Engineer: The target is a Tex-like N-terminal domain-containing protein from an unclassified Paenibacillus: MERQIAAELQIPPGKVKATVALLNEGNTIPFIARYRKEMTGELDENQLRAIEERLAYLRSLEDRKREVARLIDEQGKLTEALARSIEQATKLQEVEDLYRP

The starting binder is a nanobody: QVQLVESGGGLVQAGGSLRLSCAASGFTVSDYVMHWYRQAPGKEREWVAAIAPGNGDTHYADSVKGRFTISRDNAKNTVYLQMNSLKPEDTAVYYCNVREFRGVVLIANYWGQGTQVTVSA

Backbone model:
């Protein structure tokens, strides 16, 4: 997850990891930008916000994938091919399209 | 080590009833989606019923809806299939099944040895 965000935003993985750790502690973007700048390697507020938004999206995507796989499996319709397609989805809409009856 | 052992199969006349059992070990049945499948001679394995983890919601194939009931006994770590109003078309080897995931990745698919159900006309 962190390596994917780093590649997409073109931010060094170490800086992304530090930012995620600070967000997990409950720190706000303005606080991190102002008072934890050294810990993120001087990321600006726009970069921090982009990391936060992408992290939230990717977490939601993984949660939905697990839920959809379980729901399909409960109906006896989860094949190995479909499970692989759910795993490989990169967007929420792709997951919803696989779930649609 | 995950093991599934089916029992309760046999020969029964059409209209009769059987109760199949699936004794599980190596995992807790209430934590996973547990399935029954069946395979008639010369046919592909067909999904029959499932019971969801936790609350135990049940789901059935259209061909058995209203006749078959899946249930579980968490204290015995056992899943059951009550089969009523049996038809010759229900003749098959019945299998218990559970799937193991790591995240969204299917890492294992466990089957029992099966139990034969034969329904005579």
């Amino acid at each position: 997850m962190e390596r994917q965000i780093a590649a997409e935003l073109q931010i060094p993985p170490g800086k992304v990891k530090a930012t995620v750790a600070l967000l997990n502690e409950g720190n706000t973007i303005p606080f991190i930008a102002r008072y934890r700048k050294e810990m993120t390697g001087e990321l600006d507020e726009n970069q921090l916000r982009a990391i936060e938004e992408r992290l939230a999206y990717l977490r939601s995507l993984e949660d939905r994938k697990r839920e959809v796989a379980r729901l399909i499996d409960e109906q006896g319709k989860l094949t190995e091919a479909l499970a692989r397609s759910i795993e490989q989805a990169t967007k929420l809409q792709e997951v919803e399209d696989l779930y649609r009856p | 080590q995950v093991q599934l052992v089916e029992s309760g199969g046999g020969l029964v006349q059409a209209g009769g009833s059987l109760r199949l059992s699936c004794a599980a070990s190596g995992f807790t049945v209430s934590d996973y989606v547990m399935h029954w499948y069946r395979q008639a001679p010369g046919k592909e394995r067909e999904w029959v019923a499932a019971i969801a983890p936790g609350n135990g919601d049940t789901h059935y194939a259209d061909s058995v809806k209203g006749r078959f009931t899946i249930s579980r006994d968490n204290a015995k770590n056992t899943v059951y299939l009550q089969m009523n109003s049996l038809k010759p078309e229900d003749t098959a080897v019945y299998y218990c099944n559970v799937r193991e995931f790591r995240g969204v990745v299917l890492i294992a698919n466990y089957w029992g040895q099966g139990t034969q159900v034969t329904v005579s006309a």

Where do they meet?

Analyst: On a mostly helical target surface spanning Glu62 to Glu87, with each chain numbered sequentially. Binder residues Val33, His35, Ala50, Ala52 and His59 gather around target Asp73 and Glu74, while framework Trp47 rests on target Gln75 and Gly76. The CDR3 loop reaches target Lys65, Arg66, Asp73, Leu78 and Glu87. All structures and binding effects here are computed estimates that await experimental confirmation.

Engineer: The first step mutates the binder's CDR3: Arg99 to Tyr and Phe101 to Leu. What happens?

Analyst: Arg99 forms a salt bridge with target Asp73, and Phe101 touches target Leu78. The pair is expected to reduce affinity sharply. No reliable pose emerges, so contacts cannot explain the loss.

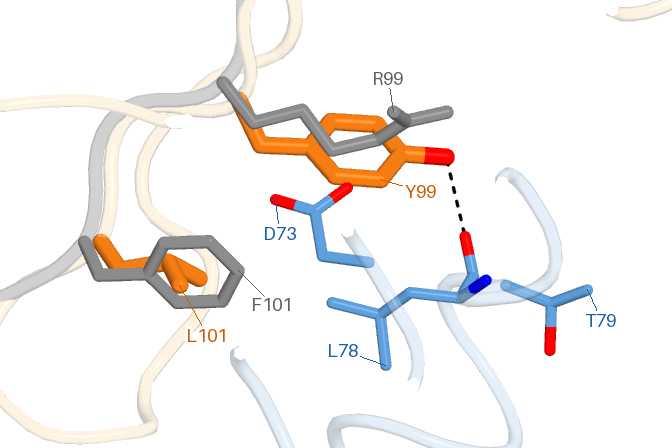
Arg99 to Tyr and Phe101 to Leu, with old side chains gray, new ones orange, and target Asp73, Leu78 and Thr79 blue. These views use one predicted model apiece and draw its polar contacts as dashes; the text follows the consensus of the predictions, so the two can differ.

Engineer: What about Ala50 to Tyr in CDR2?

Analyst: Ala50 sits against target Glu74. A large drop in affinity is expected, perhaps because a ring needs more room than this spot offers.

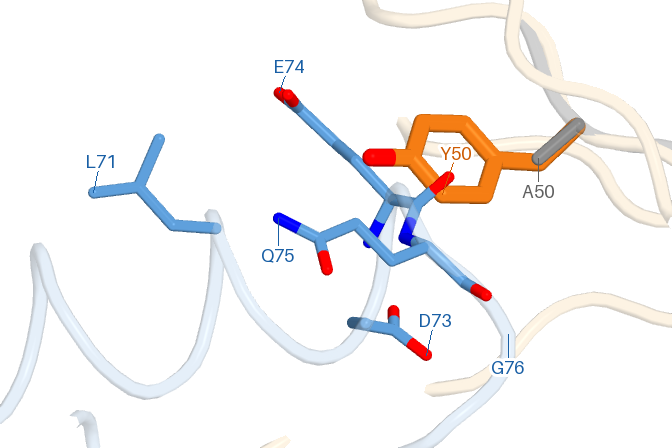
Ala50 to Tyr, overlaid on the earlier pose near target Asp73, Glu74 and Gln75.

Engineer: And Val33 to Lys in CDR1, with Gly103 to Asp in CDR3?

Analyst: Val33 contacts target Asp73 and Glu74; Gly103 grazes target Arg66. Predicted affinity falls steeply. The new charges look complementary to the target's, but there is no dependable pose to explain the result.

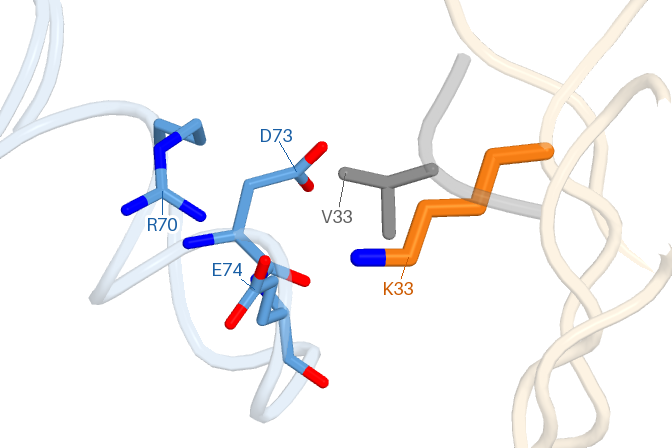
Val33 to Lys beside target Arg70, Asp73 and Glu74.

Engineer: How does Gly103 to Asn fare?

Analyst: Replacing the glycine that brushes target Arg66 is expected to leave affinity about level. Asn103 hydrogen-bonds to that arginine, and binder Pro53 meets target Arg70, without evident benefit. The starting design remains the incumbent.

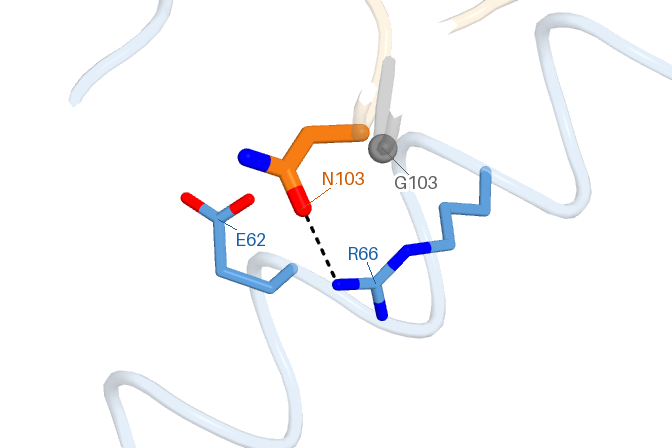
Gly103 to Asn near target Glu62 and Arg66.

Engineer: Next is His59 to Arg in CDR2, with Gly103 to Asp.

Analyst: His59 lies against target Glu74 and hydrogen-bonds to its backbone, while Gly103 skims target Arg66. This step is expected to reduce affinity. The resulting pose is uncertain, and either mutation could be responsible.

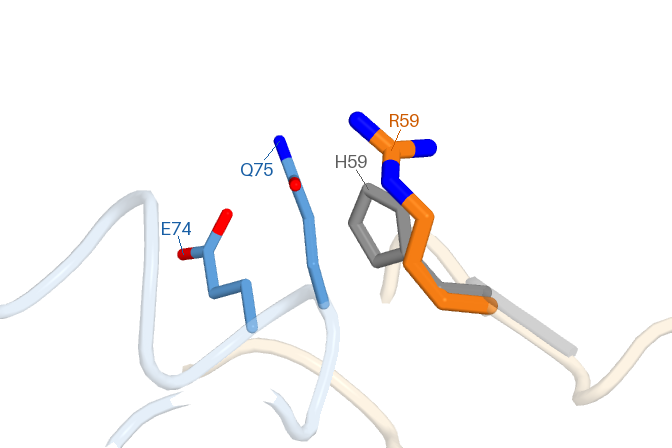
His59 to Arg beside target Glu74 and Gln75.

Engineer: What of Val33 to Ala with Phe101 to Trp?

Analyst: Val33 covers target Asp73 and Glu74, and Phe101 meets target Leu78. Lower affinity is expected. Alanine may leave a gap, though no trustworthy pose confirms that.

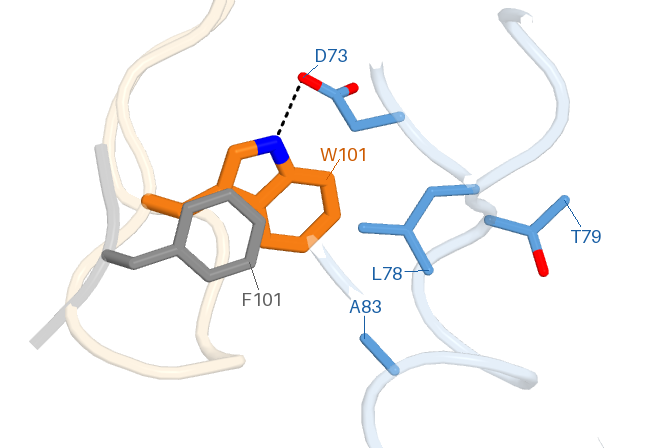
Phe101 to Trp near target Asp73, Leu78 and Ala83.

Engineer: And Phe101 to Gln with Val104 to Trp, both in CDR3?

Analyst: Phe101 leans on target Leu78, and Val104 on target Lys65, Arg66 and Glu87. Together the mutations are expected to reduce affinity. Polar glutamine may suit the leucine poorly, but the geometry is unresolved and the effects cannot be separated.

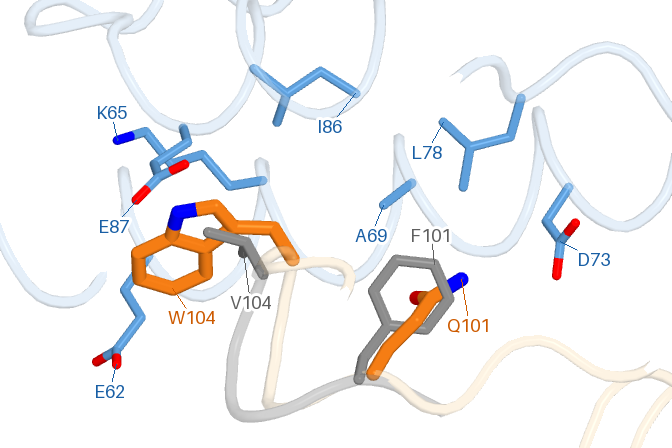
Phe101 to Gln and Val104 to Trp among target Lys65, Leu78 and Glu87.

Engineer: What about Val33 to Ile with Arg99 to Tyr?

Analyst: Val33 touches target Asp73 and Glu74, and Arg99 pairs with the charge of that aspartate. This step is expected to enhance affinity, and both mutations enter the incumbent. Ile33 keeps its partners and adds target Arg70. Tyr99 lies against target Asp73 and Leu78, hydrogen-bonding to the leucine's backbone. Elsewhere, binder Asn109 gains a hydrogen bond to target Glu80, while binder Val104 leaves target Glu87. Broader packing plausibly outweighs the lost salt bridge. Neither mutation earns the credit alone, and the first step shows that Tyr99 fares differently in other company.

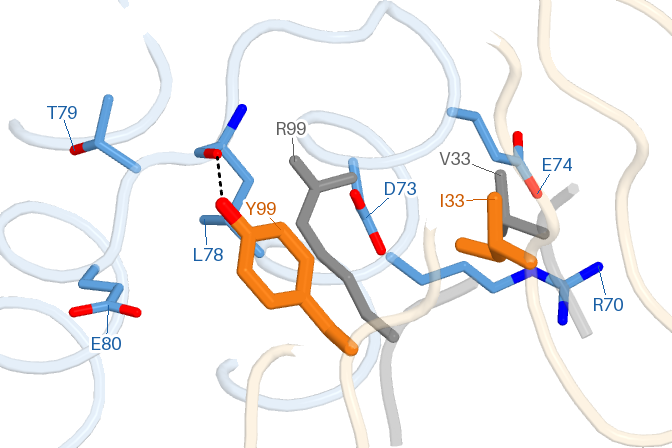
Val33 to Ile and Arg99 to Tyr with target Arg70, Asp73, Glu74 and Leu78.

Engineer: From that incumbent, what does Gly103 to Pro do?

Analyst: Gly103 has only a glancing contact with target Arg66. Proline is expected to reduce affinity greatly, possibly because its rigid backbone distorts the loop.

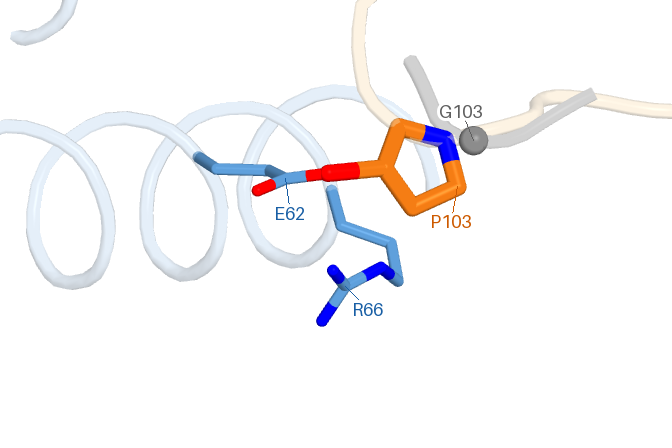
Gly103 to Pro near target Glu62 and Arg66.

Engineer: And His35 to Arg in CDR1, with Ala52 to Tyr in CDR2?

Analyst: His35 touches and hydrogen-bonds to target Asp73; Ala52 just reaches target Glu74. Much weaker affinity is predicted. Two larger side chains may crowd this patch, although their placement is uncertain.

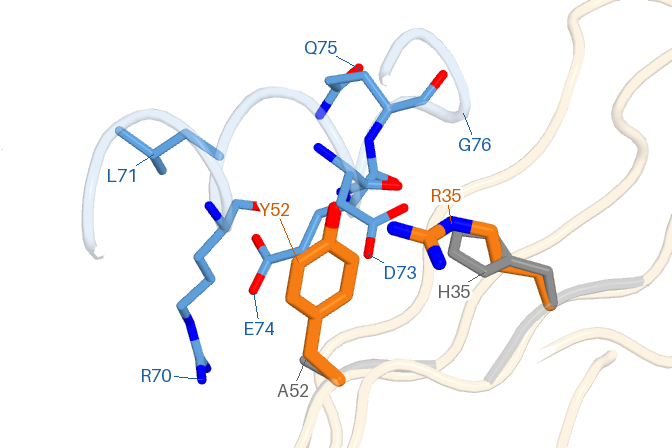
His35 to Arg and Ala52 to Tyr, overlaid on the earlier pose near target Arg70, Asp73 and Glu74.

Engineer: How about Phe101 to Trp alone?

Analyst: Phe101 now rests on target Ala69 and Leu78. Expected affinity is essentially unchanged, so the incumbent stays. Trp101 keeps both and adds target Ala83, but binder Ala50 loses target Glu74 and binder Asn109 loses its bond to target Glu80. These changes may cancel.

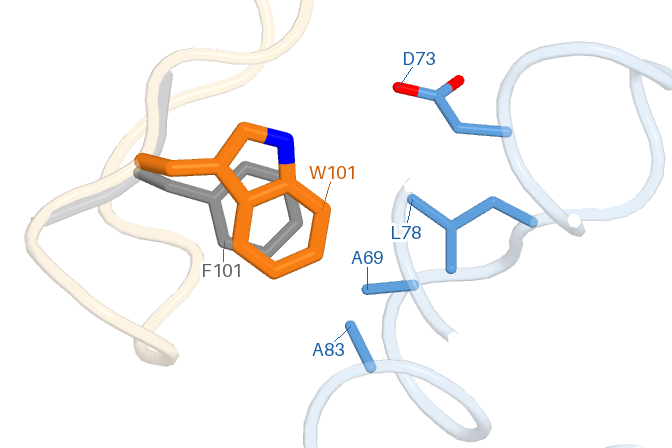
Phe101 to Trp beside target Ala69, Leu78 and Ala83.

Engineer: Next is Phe101 to Tyr with Leu106 to Tyr, also in CDR3.

Analyst: Phe101 contacts target Ala69 and Leu78, and Leu106 contacts target Glu80 and Ala83. The pair is expected to reduce affinity markedly. Tyr106 adds a hydrogen bond to target Glu80 and touches target Arg84, but Tyr101 loses target Ala69. Binder Tyr99 trades target Asp73 for Thr79, and binder Asn109 loses its hydrogen bond. The new contacts apparently cannot offset the disturbed ones.

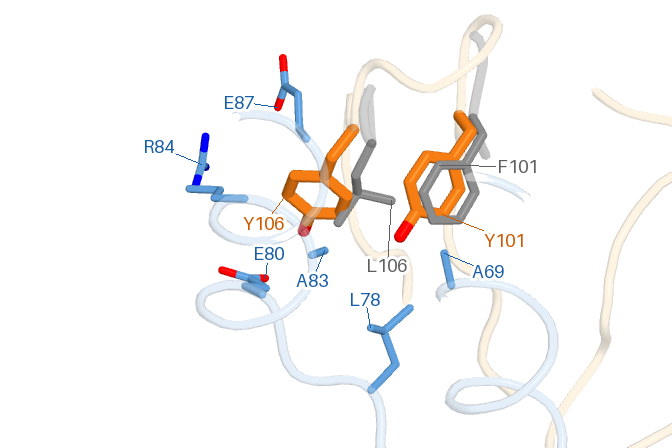
Phe101 to Tyr and Leu106 to Tyr among target Ala69, Leu78, Glu80 and Arg84.

Engineer: And Phe101 to Val?

Analyst: The original ring spans target Ala69 and Leu78. Predicted affinity drops heavily, with no convincing pose. Valine is probably too short to cover that hydrophobic patch.

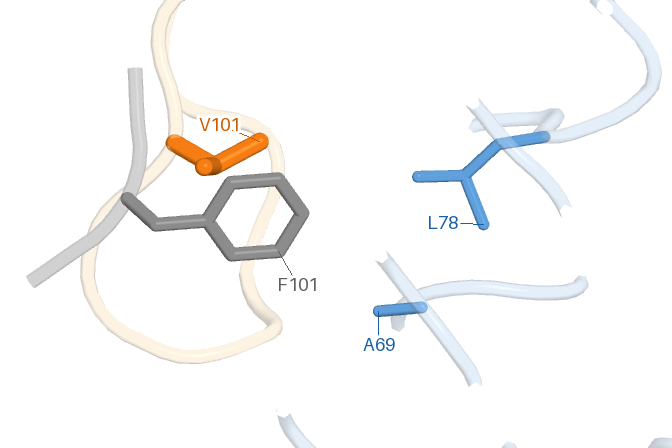
Phe101 to Val beside target Ala69 and Leu78.

Engineer: What about Val105 to Leu with Asn109 to Asp, in CDR3?

Analyst: Val105 touches target Glu87, and Asn109 hydrogen-bonds to target Glu80. A large reduction in affinity is expected. Aspartate could repel that Glu80, but without a settled pose the leucine is also suspect.

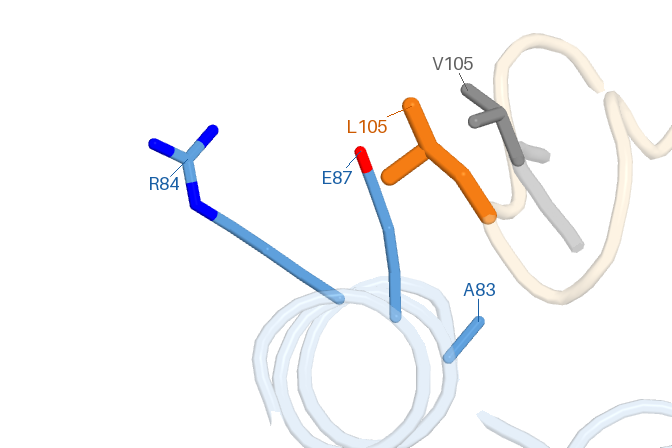
Val105 to Leu, overlaid on the earlier pose near target Ala83, Arg84 and Glu87.

Engineer: How does Ile33 to Met fare?

Analyst: Ile33 nestles against target Arg70, Asp73 and Glu74. Methionine is expected to reduce affinity severely. Its position is unclear, but a compact, branched side chain may fit here better than a long, flexible one.

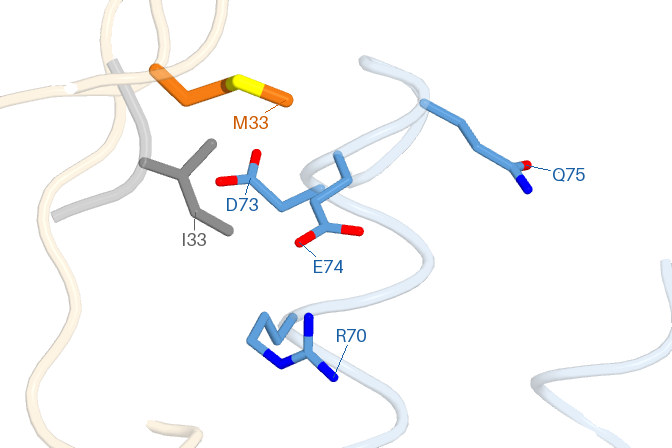
Ile33 to Met near target Arg70, Asp73 and Glu74.

Engineer: And Ala108 to Gly with Asn109 to Thr, in CDR3?

Analyst: Ala108 has no lasting target contact, while Asn109 bonds to target Glu80. Enhanced affinity is expected, and the incumbent takes both mutations. Thr109 keeps the hydrogen bond and Gly108 still has no steady partner, so the contacts do not explain the gain. A change in loop shape is one possibility.

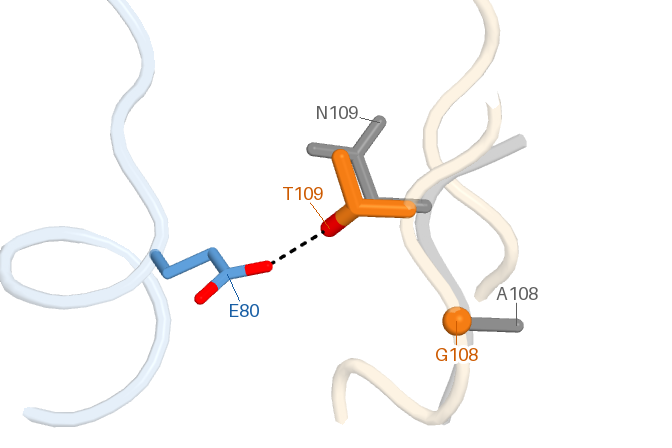
Ala108 to Gly and Asn109 to Thr near target Glu80.

Engineer: What does Val104 to Tyr do?

Analyst: Val104 now meets target Glu62, Lys65 and Arg66. The mutation is expected to enhance affinity and is carried forward. Tyr104 holds those partners and reaches target Glu87, although binder Phe101 loses a contact with target Ala83. The longer side chain probably bridges the two target helices better. Size alone may not suffice, since tryptophan here, alongside Gln101, lowers predicted affinity.

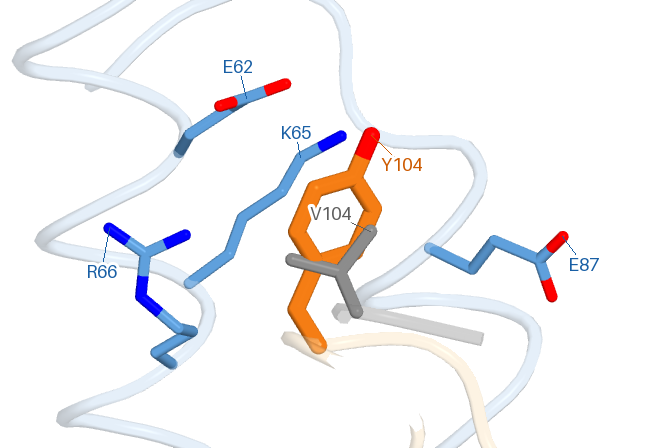
Val104 to Tyr among target Glu62, Lys65, Arg66 and Glu87.

Engineer: Which design is best overall?

Analyst: This incumbent, carrying Ile33, Tyr99, Tyr104, Gly108 and Thr109: QVQLVESGGGLVQAGGSLRLSCAASGFTVSDYIMHWYRQAPGKEREWVAAIAPGNGDTHYADSVKGRFTISRDNAKNTVYLQMNSLKPEDTAVYYCNVYEFRGYVLIGTYWGQGTQVTVSA

Its expected affinity is far above that of the starting design, and its interface is predicted with moderate confidence.

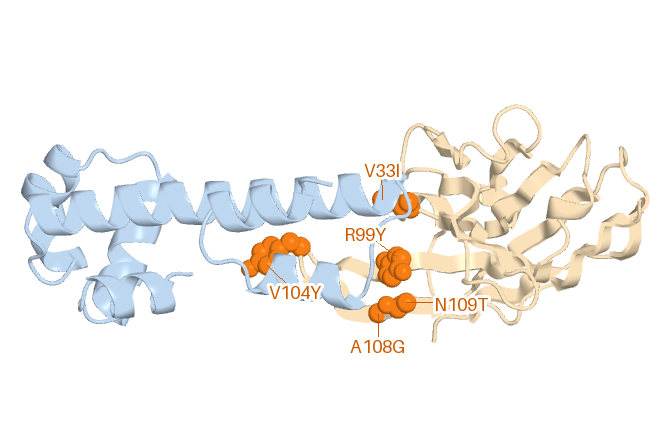
The final complex, with the target pale blue, the binder pale orange and side chains that differ from the start as orange spheres.

Engineer: So what does this target want from a binder?

Analyst: Around target Asp73 and Glu74, the predictions favor close fit over added positive charge: branched Ile33 and hydrogen-bonding His35, with binder Trp47 and His59 covering the target from Glu74 to Gly76. In CDR3 they favor aromatic rings, with Tyr99 bonding to the backbone of target Leu78, Phe101 or an equally rated tryptophan over target Ala69 and Leu78, and Tyr104 stretching from target Glu62 to Glu87. Binder Val105 and Leu106 supply nonpolar packing, while neutral Thr109, accompanied by Gly108, bonds to target Glu80.

On the binder, they disfavor methionine at 33, tyrosine at 50, valine at 101 and proline at 103. Lysine at 33, arginine at 35 or 59, and aspartate at 103 or 109 also look unpromising, though that evidence comes only from paired mutations.